# Reshaping a minibinder against a Bradyrhizobium acyltransferase

The surface this binder covers is a largely hydrophobic stretch of helix, flanked by an exposed loop, a lysine and a second small helical patch. It belongs to a toxin-activating lysine-acyltransferase from Bradyrhizobium. Nothing here is measured in a lab: the structures are predicted, and each outcome is a model's judgment of the interface.

Target sequence: QAGASAPGQPAAAPPPKTVSQVLGEITWLMTQSPRHKSIPLGDLEWLVMPAILLKQFRMFYKGEQPVGVAVWALVDDLVAKRIDAGDKRLTAVEWKSGANMRILDVVAPFGAEAEMREQLAAI

Starting binder, 73 residues: QLLEDLLNAFEELGGSRNRSFLELVLLAALSERGEESLSREELRRIAERLASAQKVKRFEEYTVEEWAEIFRQ

A model of the two together, with the target as the first chain:
């Protein structure tokens, strides 16, 4: 379900997708987002690929249509402090440096970002 | 140090010395195993599984779970 008030179904329930399919869906969502559409393509290697390979992402769907994606890191206290201060650029190893969950980005070009963030915070 | 051991093991098996890719492989392996470090023997086995998997199909053609399973064992 896509919409301003209701996120789509979390990715944990859908059938398995290939790495290329996940990257394609995330990239498509970014092209629909004014905040994300100007990101240099090469930056996806540092901003998205760790999330995919670590399985620290969740796709939201309305039916089979992706409507949002969230990515998070699991960080130690020092990295968490940096993130809370606004520095969300992590090295690869920092993406899983501890147990503190921090949402790094949510791409929800069709609305419901706040609800997607709330679903992730309840985990 | 772990990354250099993985690079060397994978290169010995005929793989490319792609540092950016293999850094992500190492990170994924540590994550899937719940480990903070890996022995040289474990790194060699990961390199063997990666090399064997890439003979079957390209990295991006694996599902996210199949990719993770390469490193879990």
């Amino acid at each position: 379900q896509a919409g301003a008030s209701a996120p789509g179904q979390p990715a944990a329930a859908p059938p398995p997708k290939t790495v290329s399919q996940v990257l394609g869906e995330i990239t498509w969502l970014m092209t629909q987002s004014p905040r994300h559409k100007s990101i240099p393509l090469g930056d996806l290697e540092w901003l998205v690929m760790p999330a995919i390979l670590l399985k620290q992402f969740r796709m939201f769907y309305k039916g089979e249509q992706p409507v949002g994606v969230a990515v998070w890191a699991l960080v130690d206290d020092l990295v968490a402090k940096r993130i809370d201060a606004g520095d969300k650029r992590l090295t690869a190893v920092e993406w899983k440096s501890g147990a503190n969950m921090r949402i790094l980005d949510v791409v929800a070009p069709f609305g419901a970002e706040a609800e997607m963030r709330e679903q992730l915070a309840a985990i | 140090q772990l990354l250099e051991d993985l690079l060397n093991a994978f290169e010995e098996l005929g793989g490319s010395r792609n540092r950016s890719f293999l850094e992500l492989v190492l990170l994924a392996a540590l994550s899937e195993r719940g480990e903070e470090s890996l022995s040289r023997e474990e790194l060699r086995r990961i390199a063997e599984r990666l090399a064997s998997a890439q003979k079957v199909k390209r990295f991006e053609e694996y599902t996210v779970e199949e990719w993770a399973e390469i490193f879990r064992q």

At the start, the binder's helix 2 lies against the target's M49, P50, L53, L54 and A92. Helix 4 and the loop before it form backbone hydrogen bonds with the target's K17, V19 and S20, while binder residues E32 and E65 make salt bridges to target K55. Each step mutates the running best and is compared with it.

## Step 1: L30A

L30A leaves the ranking about level and is not kept. This helix 2 position has no lasting contact with the target as either leucine or alanine. Binder A68 loses its contact with target K55, at no apparent cost.

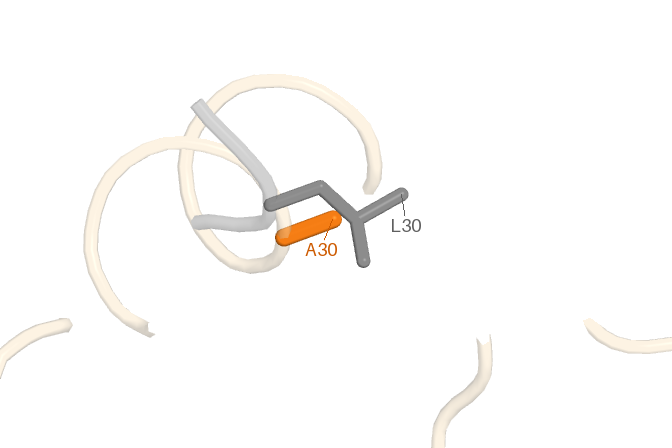
L30A, with the old side chain gray and the new one orange; target residues, blue in these close-ups, are too distant to appear here. Only one of the repeated predictions is pictured each time, with dashes for its possible hydrogen bonds; the text counts only contacts that most of the models share.

## Step 2: A28M

A28M ranks better and becomes the running best. The alanine on helix 2 only grazes target L53 and L54, whereas methionine settles against L53. Its long, flexible side chain probably reaches hydrophobic surface that a methyl group cannot. Elsewhere, binder E60 gains contact with target V19, while helix 4 gives up contacts, including the backbone hydrogen bond from V64 to target K17.

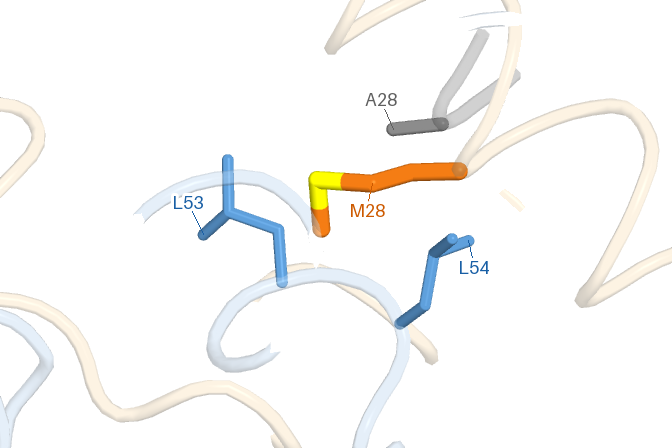
A28M beside target L53 and L54.

## Step 3: L27V

With L27V the design ranks better, so valine is carried forward. Both side chains reach from helix 2 to target L54, A92 and V93, and binder L24 now meets A92 as well. The shorter valine may let the helix sit more snugly while covering the same nonpolar patch.

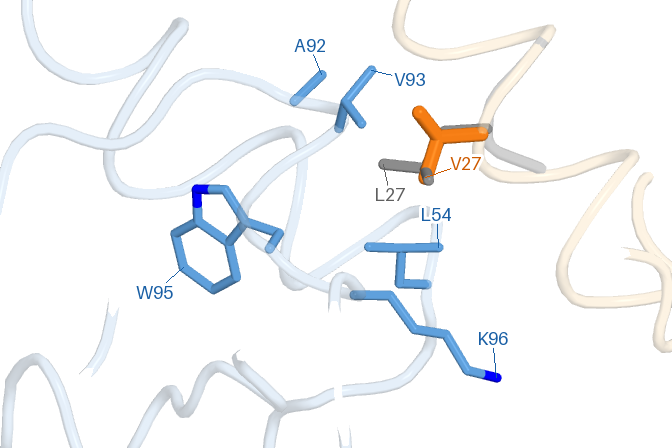
L27V among target L54, A92, V93, W95 and K96.

## Step 4: L24S

L24S ranks far worse and is dropped. The helix 2 leucine rests against target P50, L53 and A92, but serine only brushes L53. In this sequence, the small polar side chain seems to leave hydrophobic surface uncovered, and new contacts from binder F59 and V64 do not make up for it.

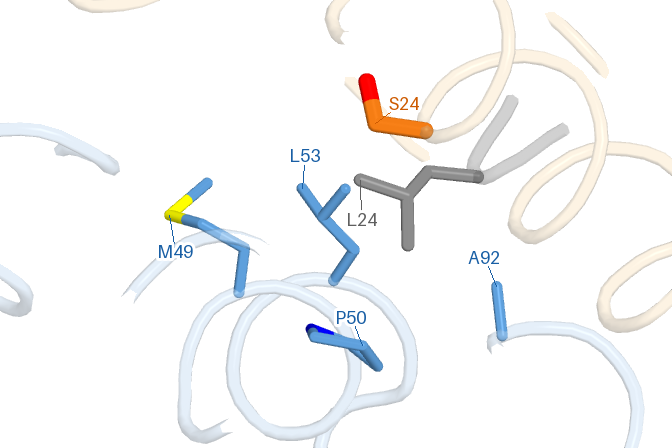
L24S with target M49, P50, L53 and A92.

## Step 5: L3F+S20I

The pair L3F+S20I ranks far worse and is discarded. Position 3, on helix 1, makes no stable target contact before or after. On helix 2, binder S20 trades its hydrogen bond to target E45 for an isoleucine lying against that glutamate. Nearby, binder V27 loses target A92, and M28 shifts from target L53 to L54. This step alone cannot assign the loss to either mutation.

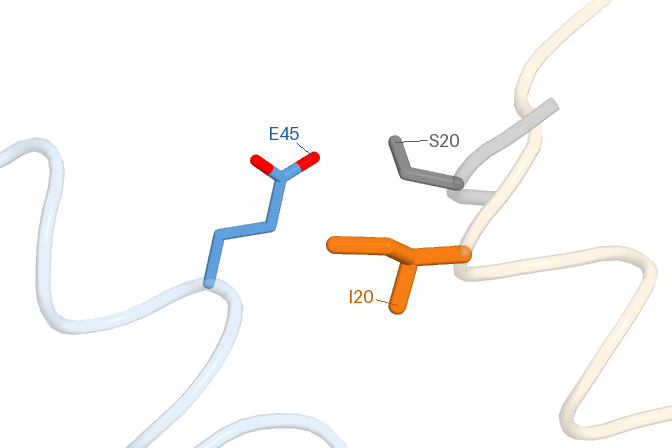
The S20I mutation next to target E45.

## Step 6: R72V

R72V ranks worse, leaving the running best unchanged. The helix 4 arginine puts a positive charge near target K55, so removing it might seem helpful. But valine makes no lasting contact, and the salt bridge from binder E65 to K55 disappears. That loss may outweigh any relief from repulsion.

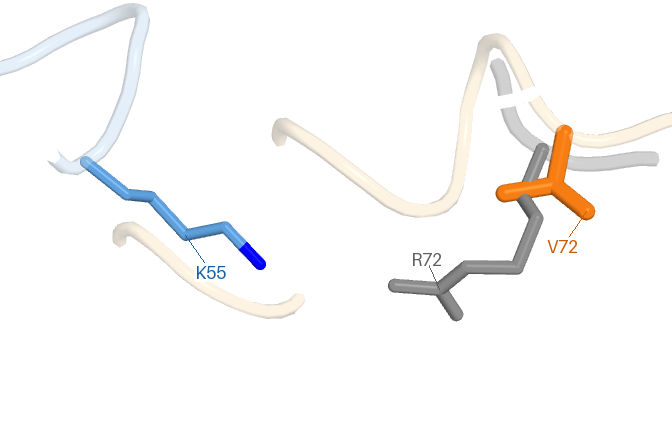
R72V near target K55.

## Step 7: L3F

On its own, L3F ranks far worse and is not kept. Neither side chain engages the target, yet binder E23 loses target A92 and V93, and binder F59 moves from target L53 to M49. The bulky ring may disturb how the binder's helices fit together. L3F could therefore account for the drop in step 5.

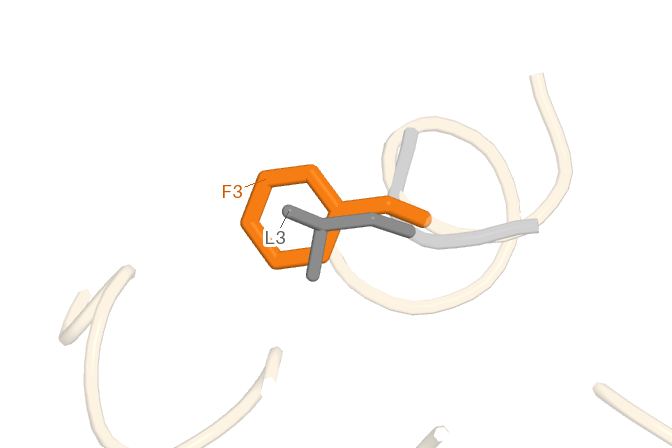
L3F, with no target residue near enough to draw.

## Step 8: S20I

S20I alone ranks about the same, so the running best keeps its serine. The hydrogen bond to target E45 again gives way to a packing contact, with no changes elsewhere. The two interactions appear to be a roughly even trade here.

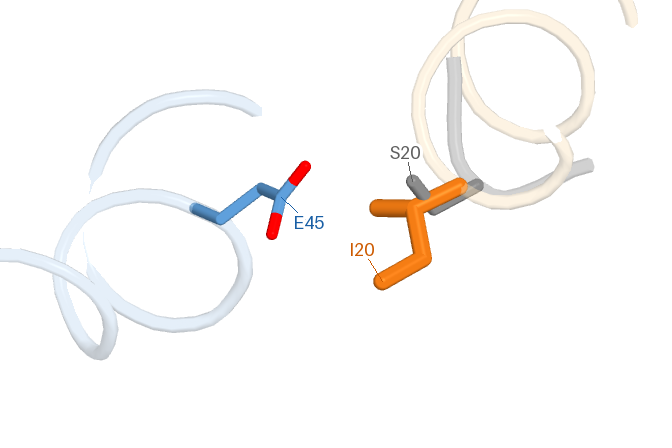
S20I alongside target E45.

## Step 9: E23K+E32K

The double charge reversal E23K+E32K ranks far worse and is rejected. Beforehand, these helix 2 glutamates both meet the target: E23 lies against A92 and V93, and E32 pairs with K55. Afterward, the binder cannot be placed with confidence, so there are no new contacts to read. Repulsion between binder K32 and target K55 is plausible, but neither mutation is isolated.

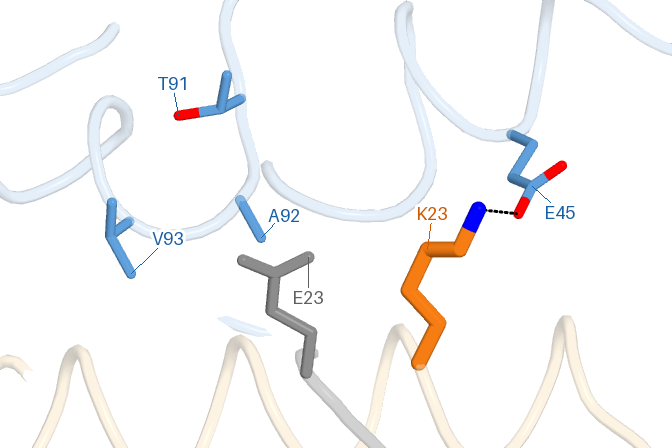
The E23K mutation with target E45, T91, A92 and V93.

## Step 10: V25I

V25I ranks worse, and valine stays. Neither residue at this helix 2 position holds a contact with the target, so the contacts do not explain the result.

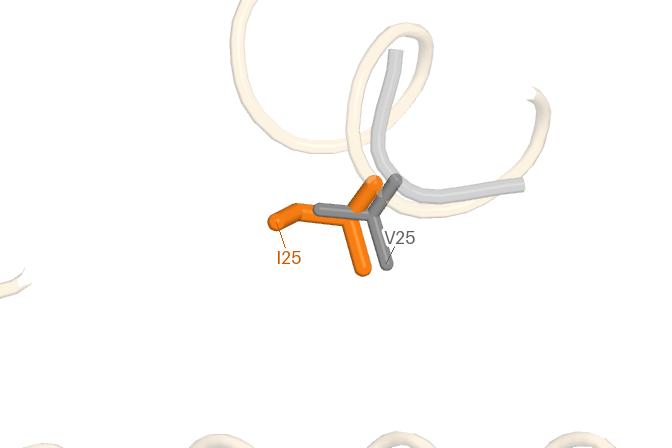
V25I, with no target residue within drawing distance.

## Step 11: Q54A

The design ranks far worse with Q54A, which is set aside. This helix 3 position has no stable target contact in either form, but binder E60 loses target V19 and binder V64 loses target I52. The glutamine may help position the loop and helix that follow it.

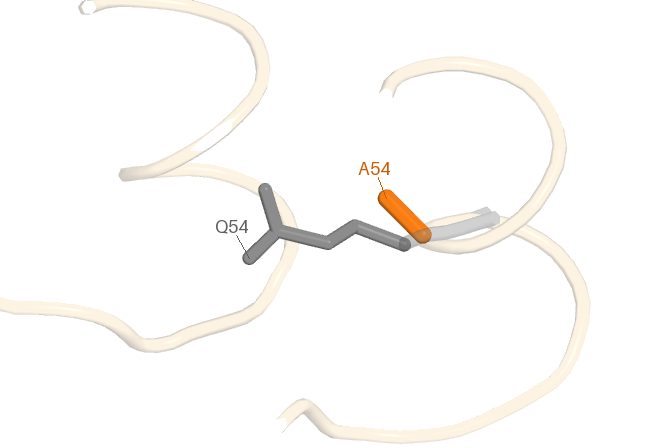
Q54A, with no target residue close enough to show.

## Step 12: S20I+L24S

Together, S20I+L24S rank better and give the new running best. Binder I20 replaces the hydrogen bond to target E45 with packing against both E45 and M49. Binder S24 keeps contact with target L53 but gives up P50 and A92. Around them, binder F21 gains target V19 and L53, and V27 gains target K96. Some contacts go, including binder M28's with L53 and binder S31's hydrogen bond to K96.

On this same background, S20I alone is neutral and L24S alone ranks far worse, so the gain belongs to the combination. One reading is that serine makes room for helix 2 to resettle, which pays off only when I20 and F21 take over the hydrophobic coverage.

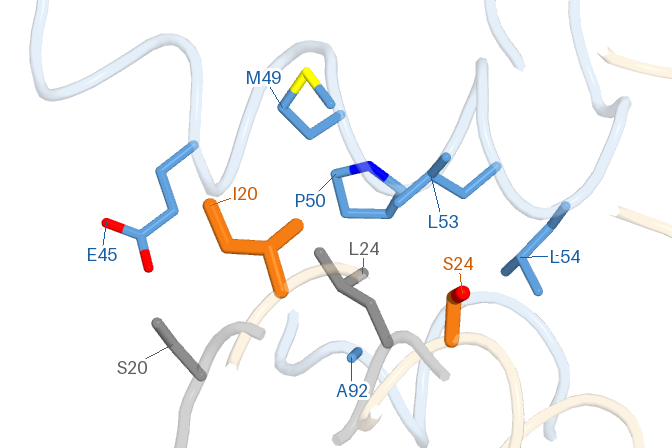
S20I+L24S with target E45, M49, P50, L53, L54 and A92.

## Step 13: N18S+E23D

N18S+E23D ranks far worse and goes no further. Binder loop position 18, previously free of the target, gains a hydrogen bond to target E45, and D23 still meets target A92. However, binder I20 swaps target M49 for W46, F21 loses target V19, and V27 loses A92. The added hydrogen bond apparently cannot offset the altered packing along helix 2.

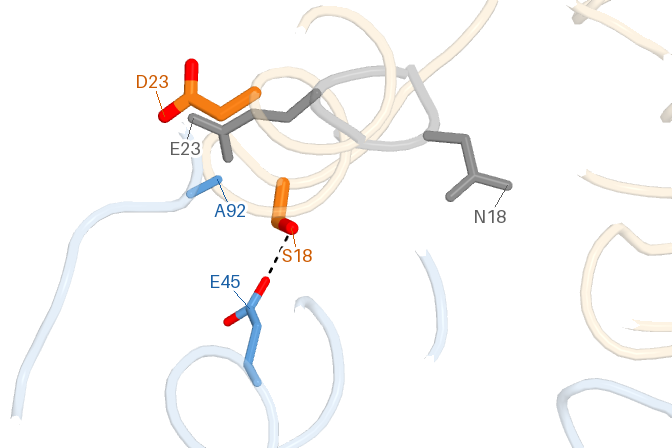
N18S+E23D beside target E45 and A92.

## Step 14: E23D

E23D by itself also ranks far worse, so glutamate remains. Aspartate has the same charge but is one carbon shorter, and it only skims target A92 and V93 where glutamate rests against A92. Binder I20 loses target M49, and F21 cedes target V19 and L53 to binder F59. Reach seems to matter here, and this mutation could be enough to explain step 13.

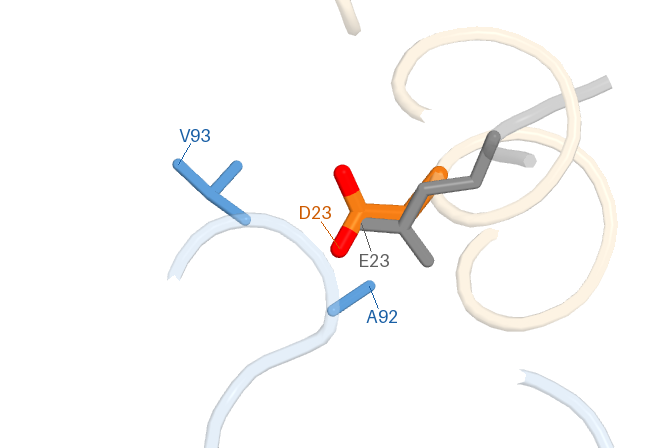
E23D near target A92 and V93.

## Step 15: L3F+M28A

Combining L3F+M28A ranks far worse, and neither is kept. Position 3 again stays clear of the target, while alanine at 28 only grazes target L53 and L54 in place of methionine's contact with L54. Binder I20, F21 and E23 lose target M49, V19 and A92, respectively. Earlier steps give reason to suspect both mutations, but their shares cannot be separated here.

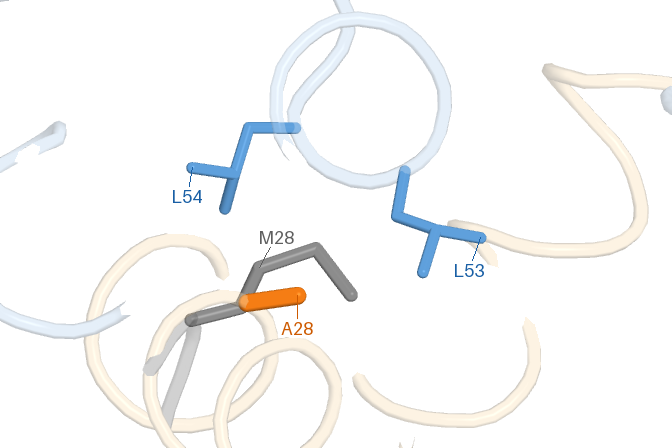
The M28A mutation by target L53 and L54.

## Step 16: V64L

V64L ranks far worse and is not adopted. At the start of helix 4, both residues form a backbone hydrogen bond with target K17 and touch target V19, K55 and F57. The unchanged contacts offer no explanation, though the longer leucine may fit this niche less comfortably.

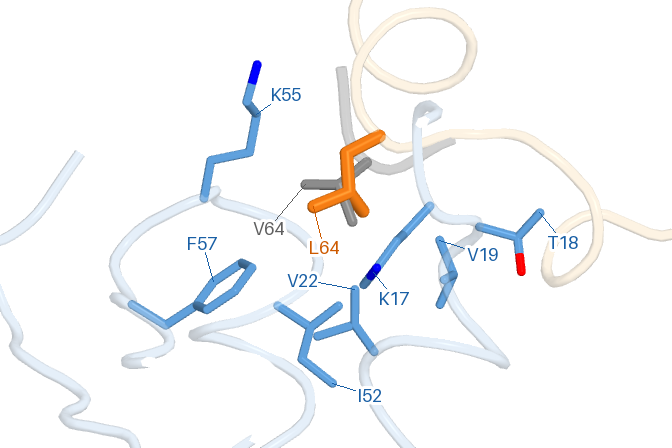
V64L surrounded by target residues including K17, V19, K55 and F57.

## The final design: S20I+L24S+L27V+A28M

The overall best is the design from step 12. It ranks far better than the start, and its interface is predicted with confidence.

Final sequence: QLLEDLLNAFEELGGSRNRIFLESVLVMALSERGEESLSREELRRIAERLASAQKVKRFEEYTVEEWAEIFRQ

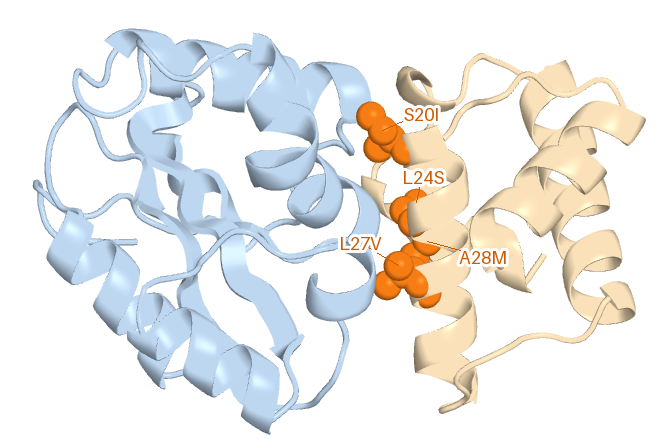
The final complex, with the target pale blue, the binder pale orange and side chains that differ from the start as orange spheres.

## What this target wants from a binder

The predictions favor a mostly hydrophobic helix 2 face with carefully matched sizes. Binder I20 covers target E45 and M49, and aromatic F21 covers target V19 and L53. Compact V27 fits among target L54, A92, V93 and K96, while the longer M28 reaches target L54. A small serine at binder position 24 is favored alongside I20, but without that partner leucine ranks far better. At position 23, glutamate's reach toward target A92 is preferred.

The other modelled anchor is backbone pairing, from binder E60, Y62 and V64 to target S20, V19 and K17, respectively. Binder T63 adds packing against target P16 and K17, and W67 against target L53. Position 64 favors valine over leucine.

The predictions disfavor shortening binder E23 to aspartate, turning both E23 and E32 into lysine, and replacing R72 with valine. They also favor leaving binder L3, V25 and Q54 as they are: these residues make no lasting target contact, but they may support the shape that presents the interface.